# Fitting a minibinder to a MarR-type protein

The binder covers a surface where leucine-rich helices flank a short, exposed strand, with arginines and lysine along the margins. The target is an HTH marR-type domain-containing protein from Actinomycetes, possibly a single domain of it, and the binder has 90 residues.

Target sequence: MSSESKDSLIAQFAEDRQELARLVMSDRLRPLLGLELTLRQLKAVLLVTAGTAVTGSQLASALHVSPPTISASVDKLVDLGYLVRSEAGSDRRVKRLVPTAKAQQLYDRLFARHEESDELVATLALEDLAALVRGTSALRRALERRTDGER

Starting binder: MDDTLEAFSEKLSSFDLVDAPWGLIDYALDYADPDDDVKLKVTYDPDDDEYIIEFEFYDDDDDDPDFKFTFYFPMNGGNPYLDKKYEPPD

The binder's first strand pairs with target G34–L39, while its second helix lies against target L29, L32 and L110. All structures and binding outcomes here are computer predictions, not measurements. Each design makes substitutions in the template, the best binder so far.

## P34→W, L40→I and Y51→R

In the binder, loop residue P34 touches target L39, strand residue L40 touches target L35, and Y51, on the second strand, covers target S26, L29, R30 and L33. The predicted verdict on binding: greatly worsened.

I40 preserves the strand pairing, but R51 retains only target L29 and L33. A positive charge may suit these leucines poorly, though no substitution is isolated.

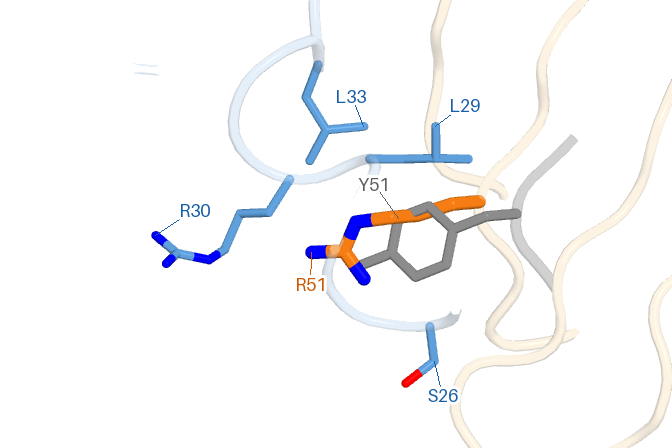
Y51→R beside target S26, L29, R30 and L33, with the old side chain gray, the new one orange and target residues blue. Throughout, dashed lines are the polar contacts of just the one model drawn; the text goes by what most predictions agree on, which may be fewer bonds.

## W22→F

Binder W22, in the second helix, rests against target M25, R28, L29, L32 and L110. The predicted effect of phenylalanine is that binding gets neither stronger nor weaker.

F22 keeps all of these but M25, so a smaller aromatic ring seems sufficient. The template keeps tryptophan.

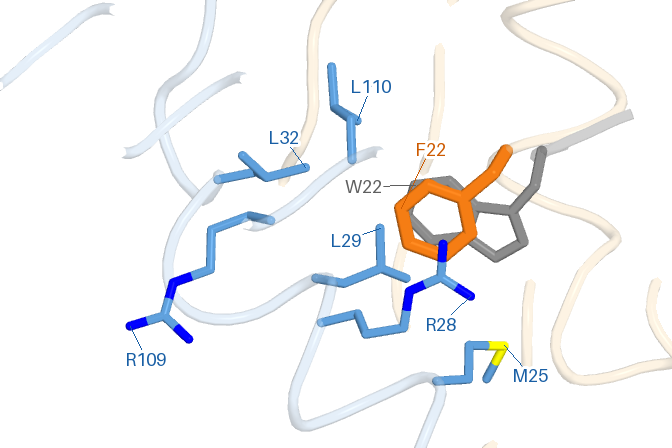
W22→F among target M25, R28, L29, L32 and L110.

## I25→Y, L29→T and P74→A

On the same binder helix, I25 touches target L110, while L29 meets target L46 and F111 and hydrogen-bonds to K43. Binder P74, on the third strand, grazes target R22. On this prediction, the substitutions would make binding much weaker.

The binder shifts, Y25 finds no lasting partner, and T29 hardly reaches the target. Losing aliphatic packing along the helix is a plausible cause.

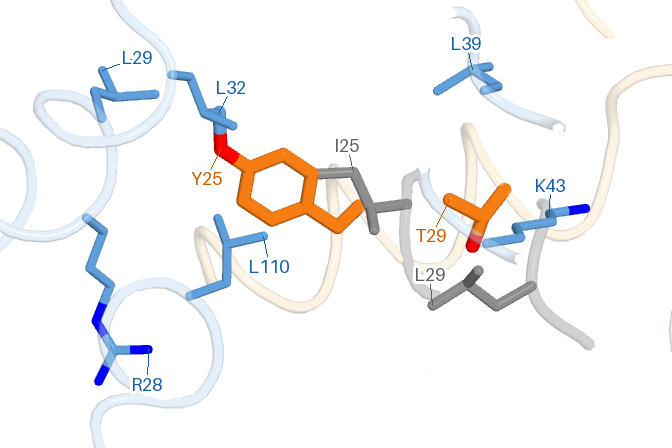
L29→T and I25→Y near target L39, K43 and L110, with the old binder overlaid on the new pose.

## V18→Q, A28→K and Y51→R

Binder loop residue V18 brushes target A21 and M25, helical A28 contacts target L39 and K43, and Y51 covers the patch around target L33. Predicted binding worsens sharply.

The model cannot place this binder reliably, leaving no contacts to interpret. The added positive charges may clash with target K43 and R30.

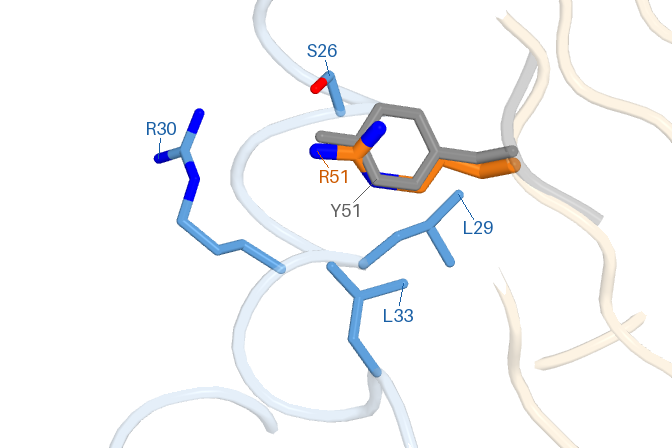
Y51→R with target S26, L29, R30 and L33.

## D35→M, K39→N and N76→F

Binder loop residue D35 forms a salt bridge with target R40, as strand residue K39 does with target E36. In another binder loop, N76 grazes target R22. The predicted effect is weaker binding.

M35 and F76 make no stable contact, and N39 only skims target T38. The lost charge pairs probably account for the decline.

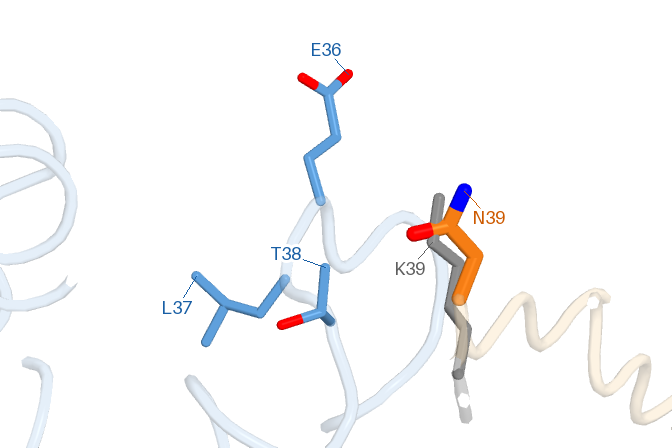
K39→N beside target E36, L37 and T38.

## W22→K, K41→Y and V42→K

Binder W22 fills the patch around target L29. On the binder's pairing strand, K41 touches target E36, and V42 nestles against target L32, L33 and L35. These substitutions are predicted to make binding far weaker.

No dependable arrangement emerges. Lysines at 22 and 42 would bring charge into nonpolar sites, a likely but unisolated cause.

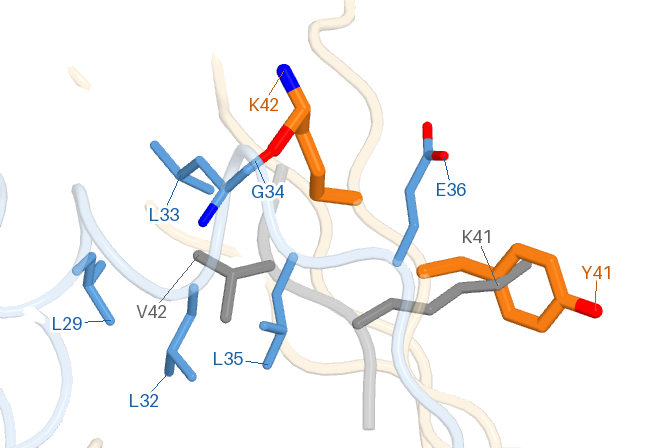
V42→K and K41→Y along target L32, L33, G34, L35 and E36.

## P34→L

Binder P34 leans on target L39 from the loop before the pairing strand. The computed verdict on binding: worsened.

L34 leaves target L39 and makes a backbone hydrogen bond to R40. Binder L29 also loses packing, and binder K39 its salt bridge. Proline's rigidity may help position both neighboring segments.

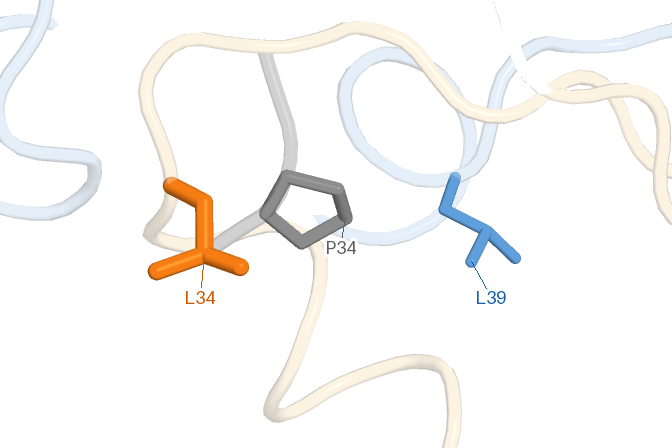
P34→L beside target L39.

## D26→R

Binder D26, in the second helix, has no consistent contact with the target. The expected effect of arginine is that binding gets stronger.

R26 lies against target F111 and hydrogen-bonds to the backbone of L110. Its length apparently buys contacts beyond aspartate's reach, outweighing the like charge of nearby target R28. This design becomes the template.

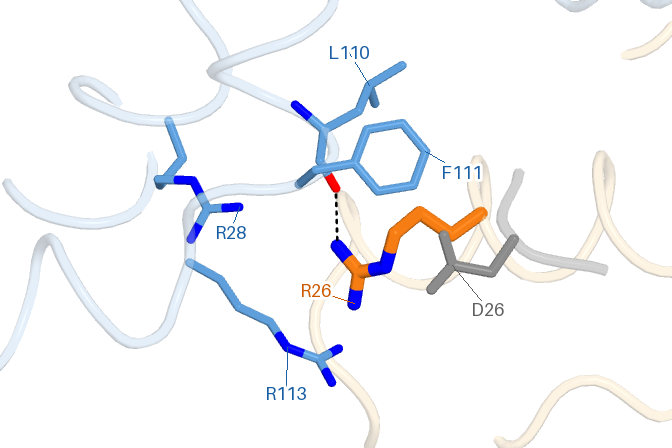
D26→R near target R28, L110, F111 and R113.

## Y44→E, Y51→F and F73→L

These aromatics belong to the binder's sheet: Y44 touches target L33, Y51 covers target M25, S26, L29 and L33, and F73 meets target M25. On this prediction, the substitutions would weaken binding.

All three positions stay in contact, and E44 adds a salt bridge to target R30. Packing lost at binder P21 and I25 may matter, but the contacts give no clear explanation.

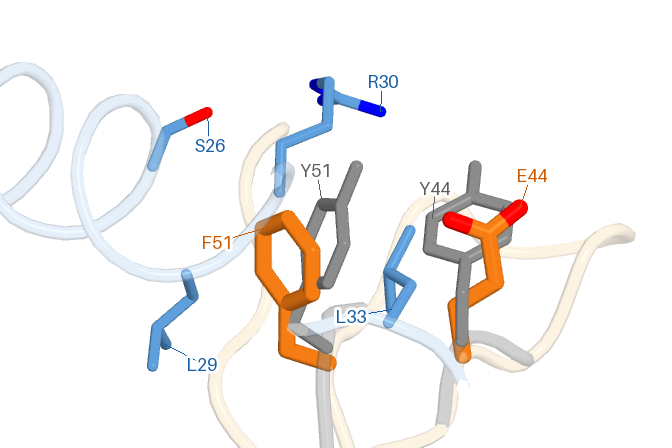
Y51→F and Y44→E near target S26, L29, R30 and L33, with the old binder overlaid on the new pose.

## V38→S, L40→W and Y51→L

Binder V38 and L40 pair with the target strand, and both touch target L39. Binder Y51 lies over target M25, S26, L29 and L33. Predicted binding worsens greatly.

W40 reaches broadly across target L32, L35, L39 and L42, but the binder moves, S38 loses its strand pairing, and L51 covers less. Extra bulk may pry the strands apart.

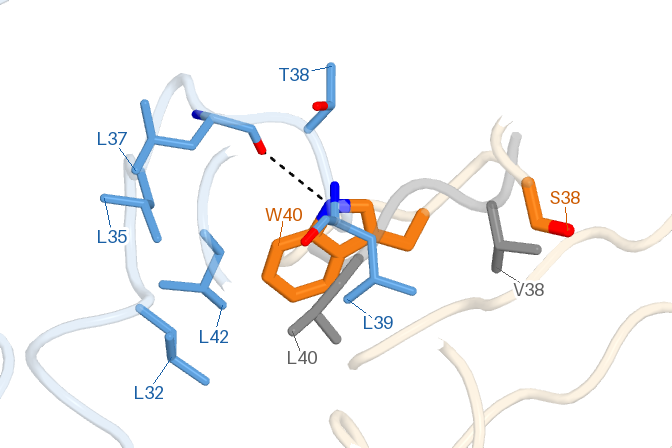
L40→W and V38→S among target L32, L35, L37, L39 and L42.

## D36→S, V38→L and N76→F

Binder loop residue D36 grazes target R40, V38 pairs with target L39, and N76 now hydrogen-bonds to target Q18 and R22. The modelled effect is much weaker binding.

S36 and L38 keep similar contacts, whereas F76 loses both hydrogen bonds. That loss may contribute, as may binder F8 and A32 leaving target L39.

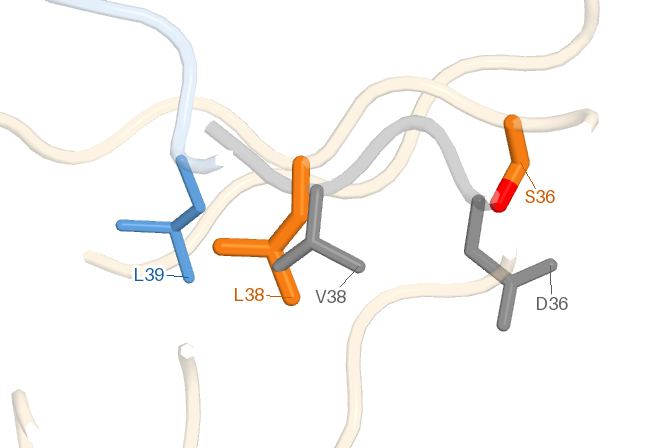
V38→L and D36→S near target L39.

## V18→P, W22→F and A28→V

In this template, binder V18 has no regular partner, W22 touches target V24, R28 and L29, and A28 brushes target L39. The substitutions are predicted to strengthen binding.

P18 settles on target V24 and M25, F22 spans target R28, L29, L32, R109 and L110, and V28 remains marginal. Binder D19 gains a salt bridge to target R28. Proline may organize the approach to the helix, although credit cannot be divided. All three substitutions enter the template.

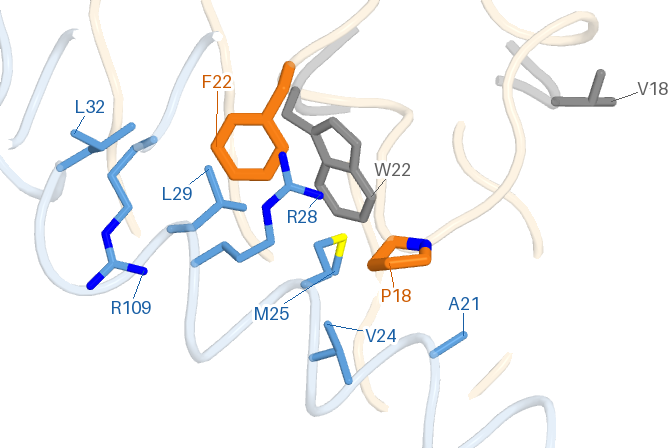
W22→F and V18→P near target V24, M25, R28, L29 and L32.

## P18→W, F73→L and M75→E

Binder P18 rests on target V24 and M25, F73 on target M25, and loop residue M75 on target R22 and S26. The predicted verdict on binding: much worsened.

W18 and L73 still touch target M25, but E75 trades its packing for a hydrogen bond to target S26, and binder L17 and P21 lose contacts. The fit around this target helix appears disrupted.

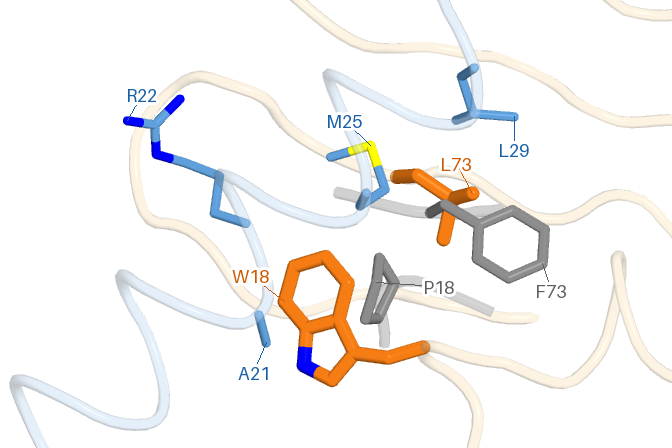
P18→W and F73→L near target A21, R22, M25 and L29, with the old binder overlaid on the new pose.

## I25→W, L29→D and D36→E

Binder I25 touches target L110, L29 now lies against target L39, L42 and K43, and D36 skims target R40. Binding is expected to get far weaker.

D29 forms a salt bridge with target K43, and E36 a backbone hydrogen bond to R40. However, W25 turns to target L39 and L42, and binder R26 loses target L110 and F111. The new polar contacts seem a poor exchange for the helix's original fit.

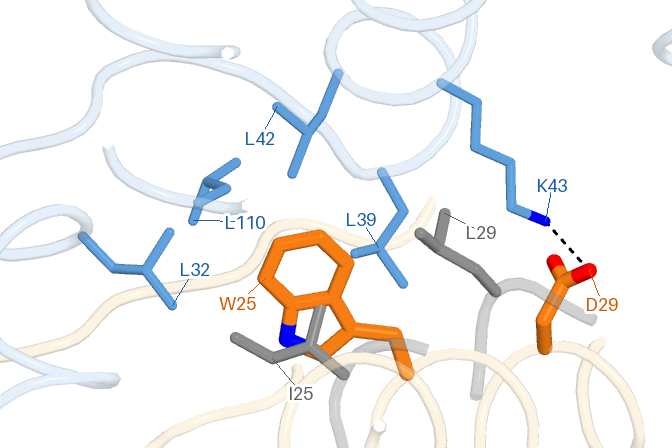
L29→D and I25→W near target L39, L42, K43 and L110, with the old binder overlaid on the new pose.

## L40→V

Binder L40 hydrogen-bonds to target L37, backbone to backbone. On this prediction, valine would leave binding about the same.

V40 maintains the pairing and touches target L39, while binder F55 loses that contact. A compact, strand-favoring side chain seems adequate. The template retains leucine.

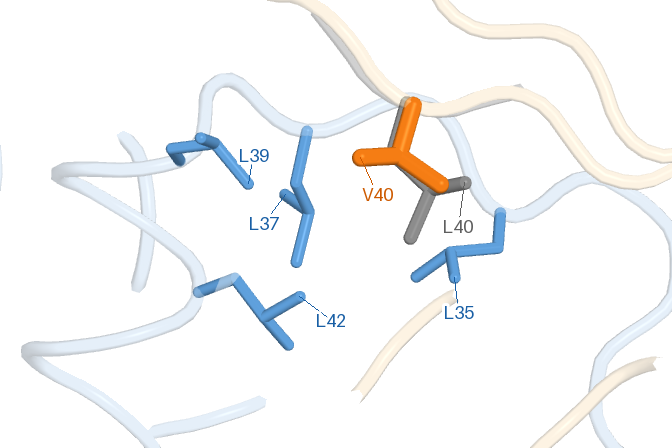
L40→V among target L35, L37, L39 and L42.

## D19→E

Binder D19, at the start of the second helix, forms a salt bridge with target R28. With glutamate, predicted binding holds steady.

The bridge survives, suggesting that charge matters more than length here. Aspartate stays in the template.

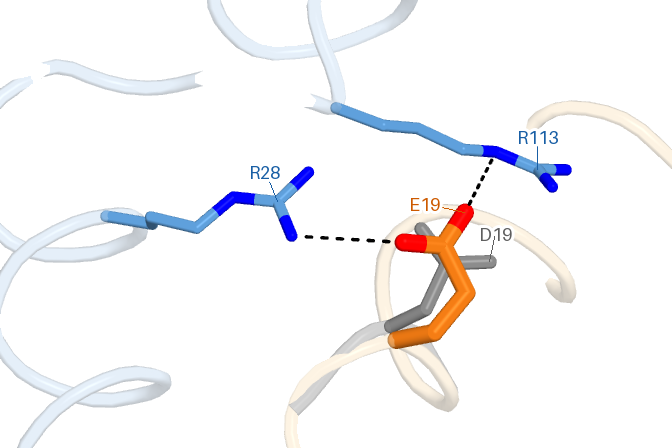
D19→E near target R28 and R113.

## M75→G

Binder M75 lies against target R22 and S26, with a backbone hydrogen bond to R22. The computed effect of glycine is that binding gets weaker.

G75 scarcely touches either residue. Removing the side chain probably sacrifices packing and loosens the loop.

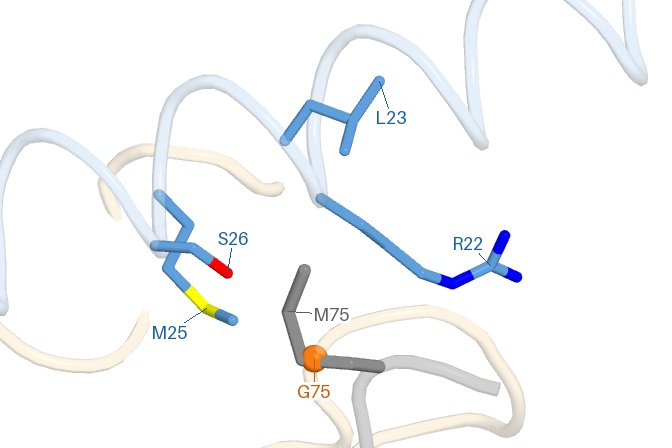
M75→G beside target R22, L23, M25 and S26.

## P18→A, K39→L and L40→V

Binder P18 covers target V24 and M25, K39 forms a salt bridge with target E36, and L40 pairs with target L37. The substitutions are predicted to weaken binding.

A18 touches target A21, V24 and R28 but leaves M25. Binder L39 lies along the target strand without the salt bridge. Since L40→V alone changes little, the other two substitutions are the likelier causes.

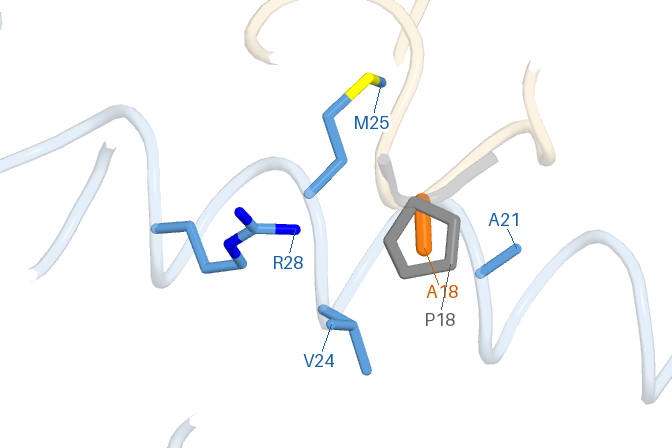
P18→A near target A21, V24, M25 and R28.

## What this target wants from a binder

The best design carries V18→P, W22→F, D26→R and A28→V. Its predicted binding is far better than the starting binder's, with a confidently modelled interface.

Final binder: MDDTLEAFSEKLSSFDLPDAPFGLIRYVLDYADPDDDVKLKVTYDPDDDEYIIEFEFYDDDDDDPDFKFTFYFPMNGGNPYLDKKYEPPD

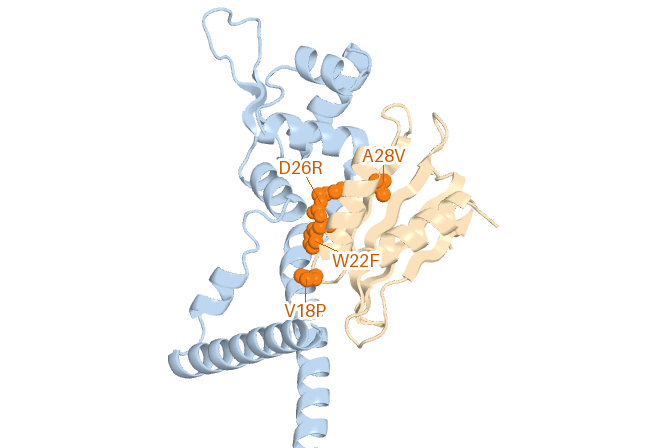
The final complex, with the target pale blue, the binder pale orange and side chains that differ from the start as orange spheres.

The predictions favor a binder strand paired with the target's, with aliphatic side chains at binder positions 38, 40 and 42, and lysine at 39 facing target E36. On the binder helix, they favor an aromatic at 22, aliphatic residues at 25 and 29, arginine at 26 reaching target L110 and F111, and either acid at 19 for target R28. Proline at 18 and 34, tyrosine at 51 and methionine at 75 complete the preferred binder surface.

Single substitutions give the clearest evidence for binder positions 19, 22, 26, 34, 40 and 75; the other preferences rest on combined changes. The predictions disfavor designs that put charge against the target's leucine patches, enlarge binder positions 25 or 40 to big aromatics, or give up existing salt bridges and loop contacts.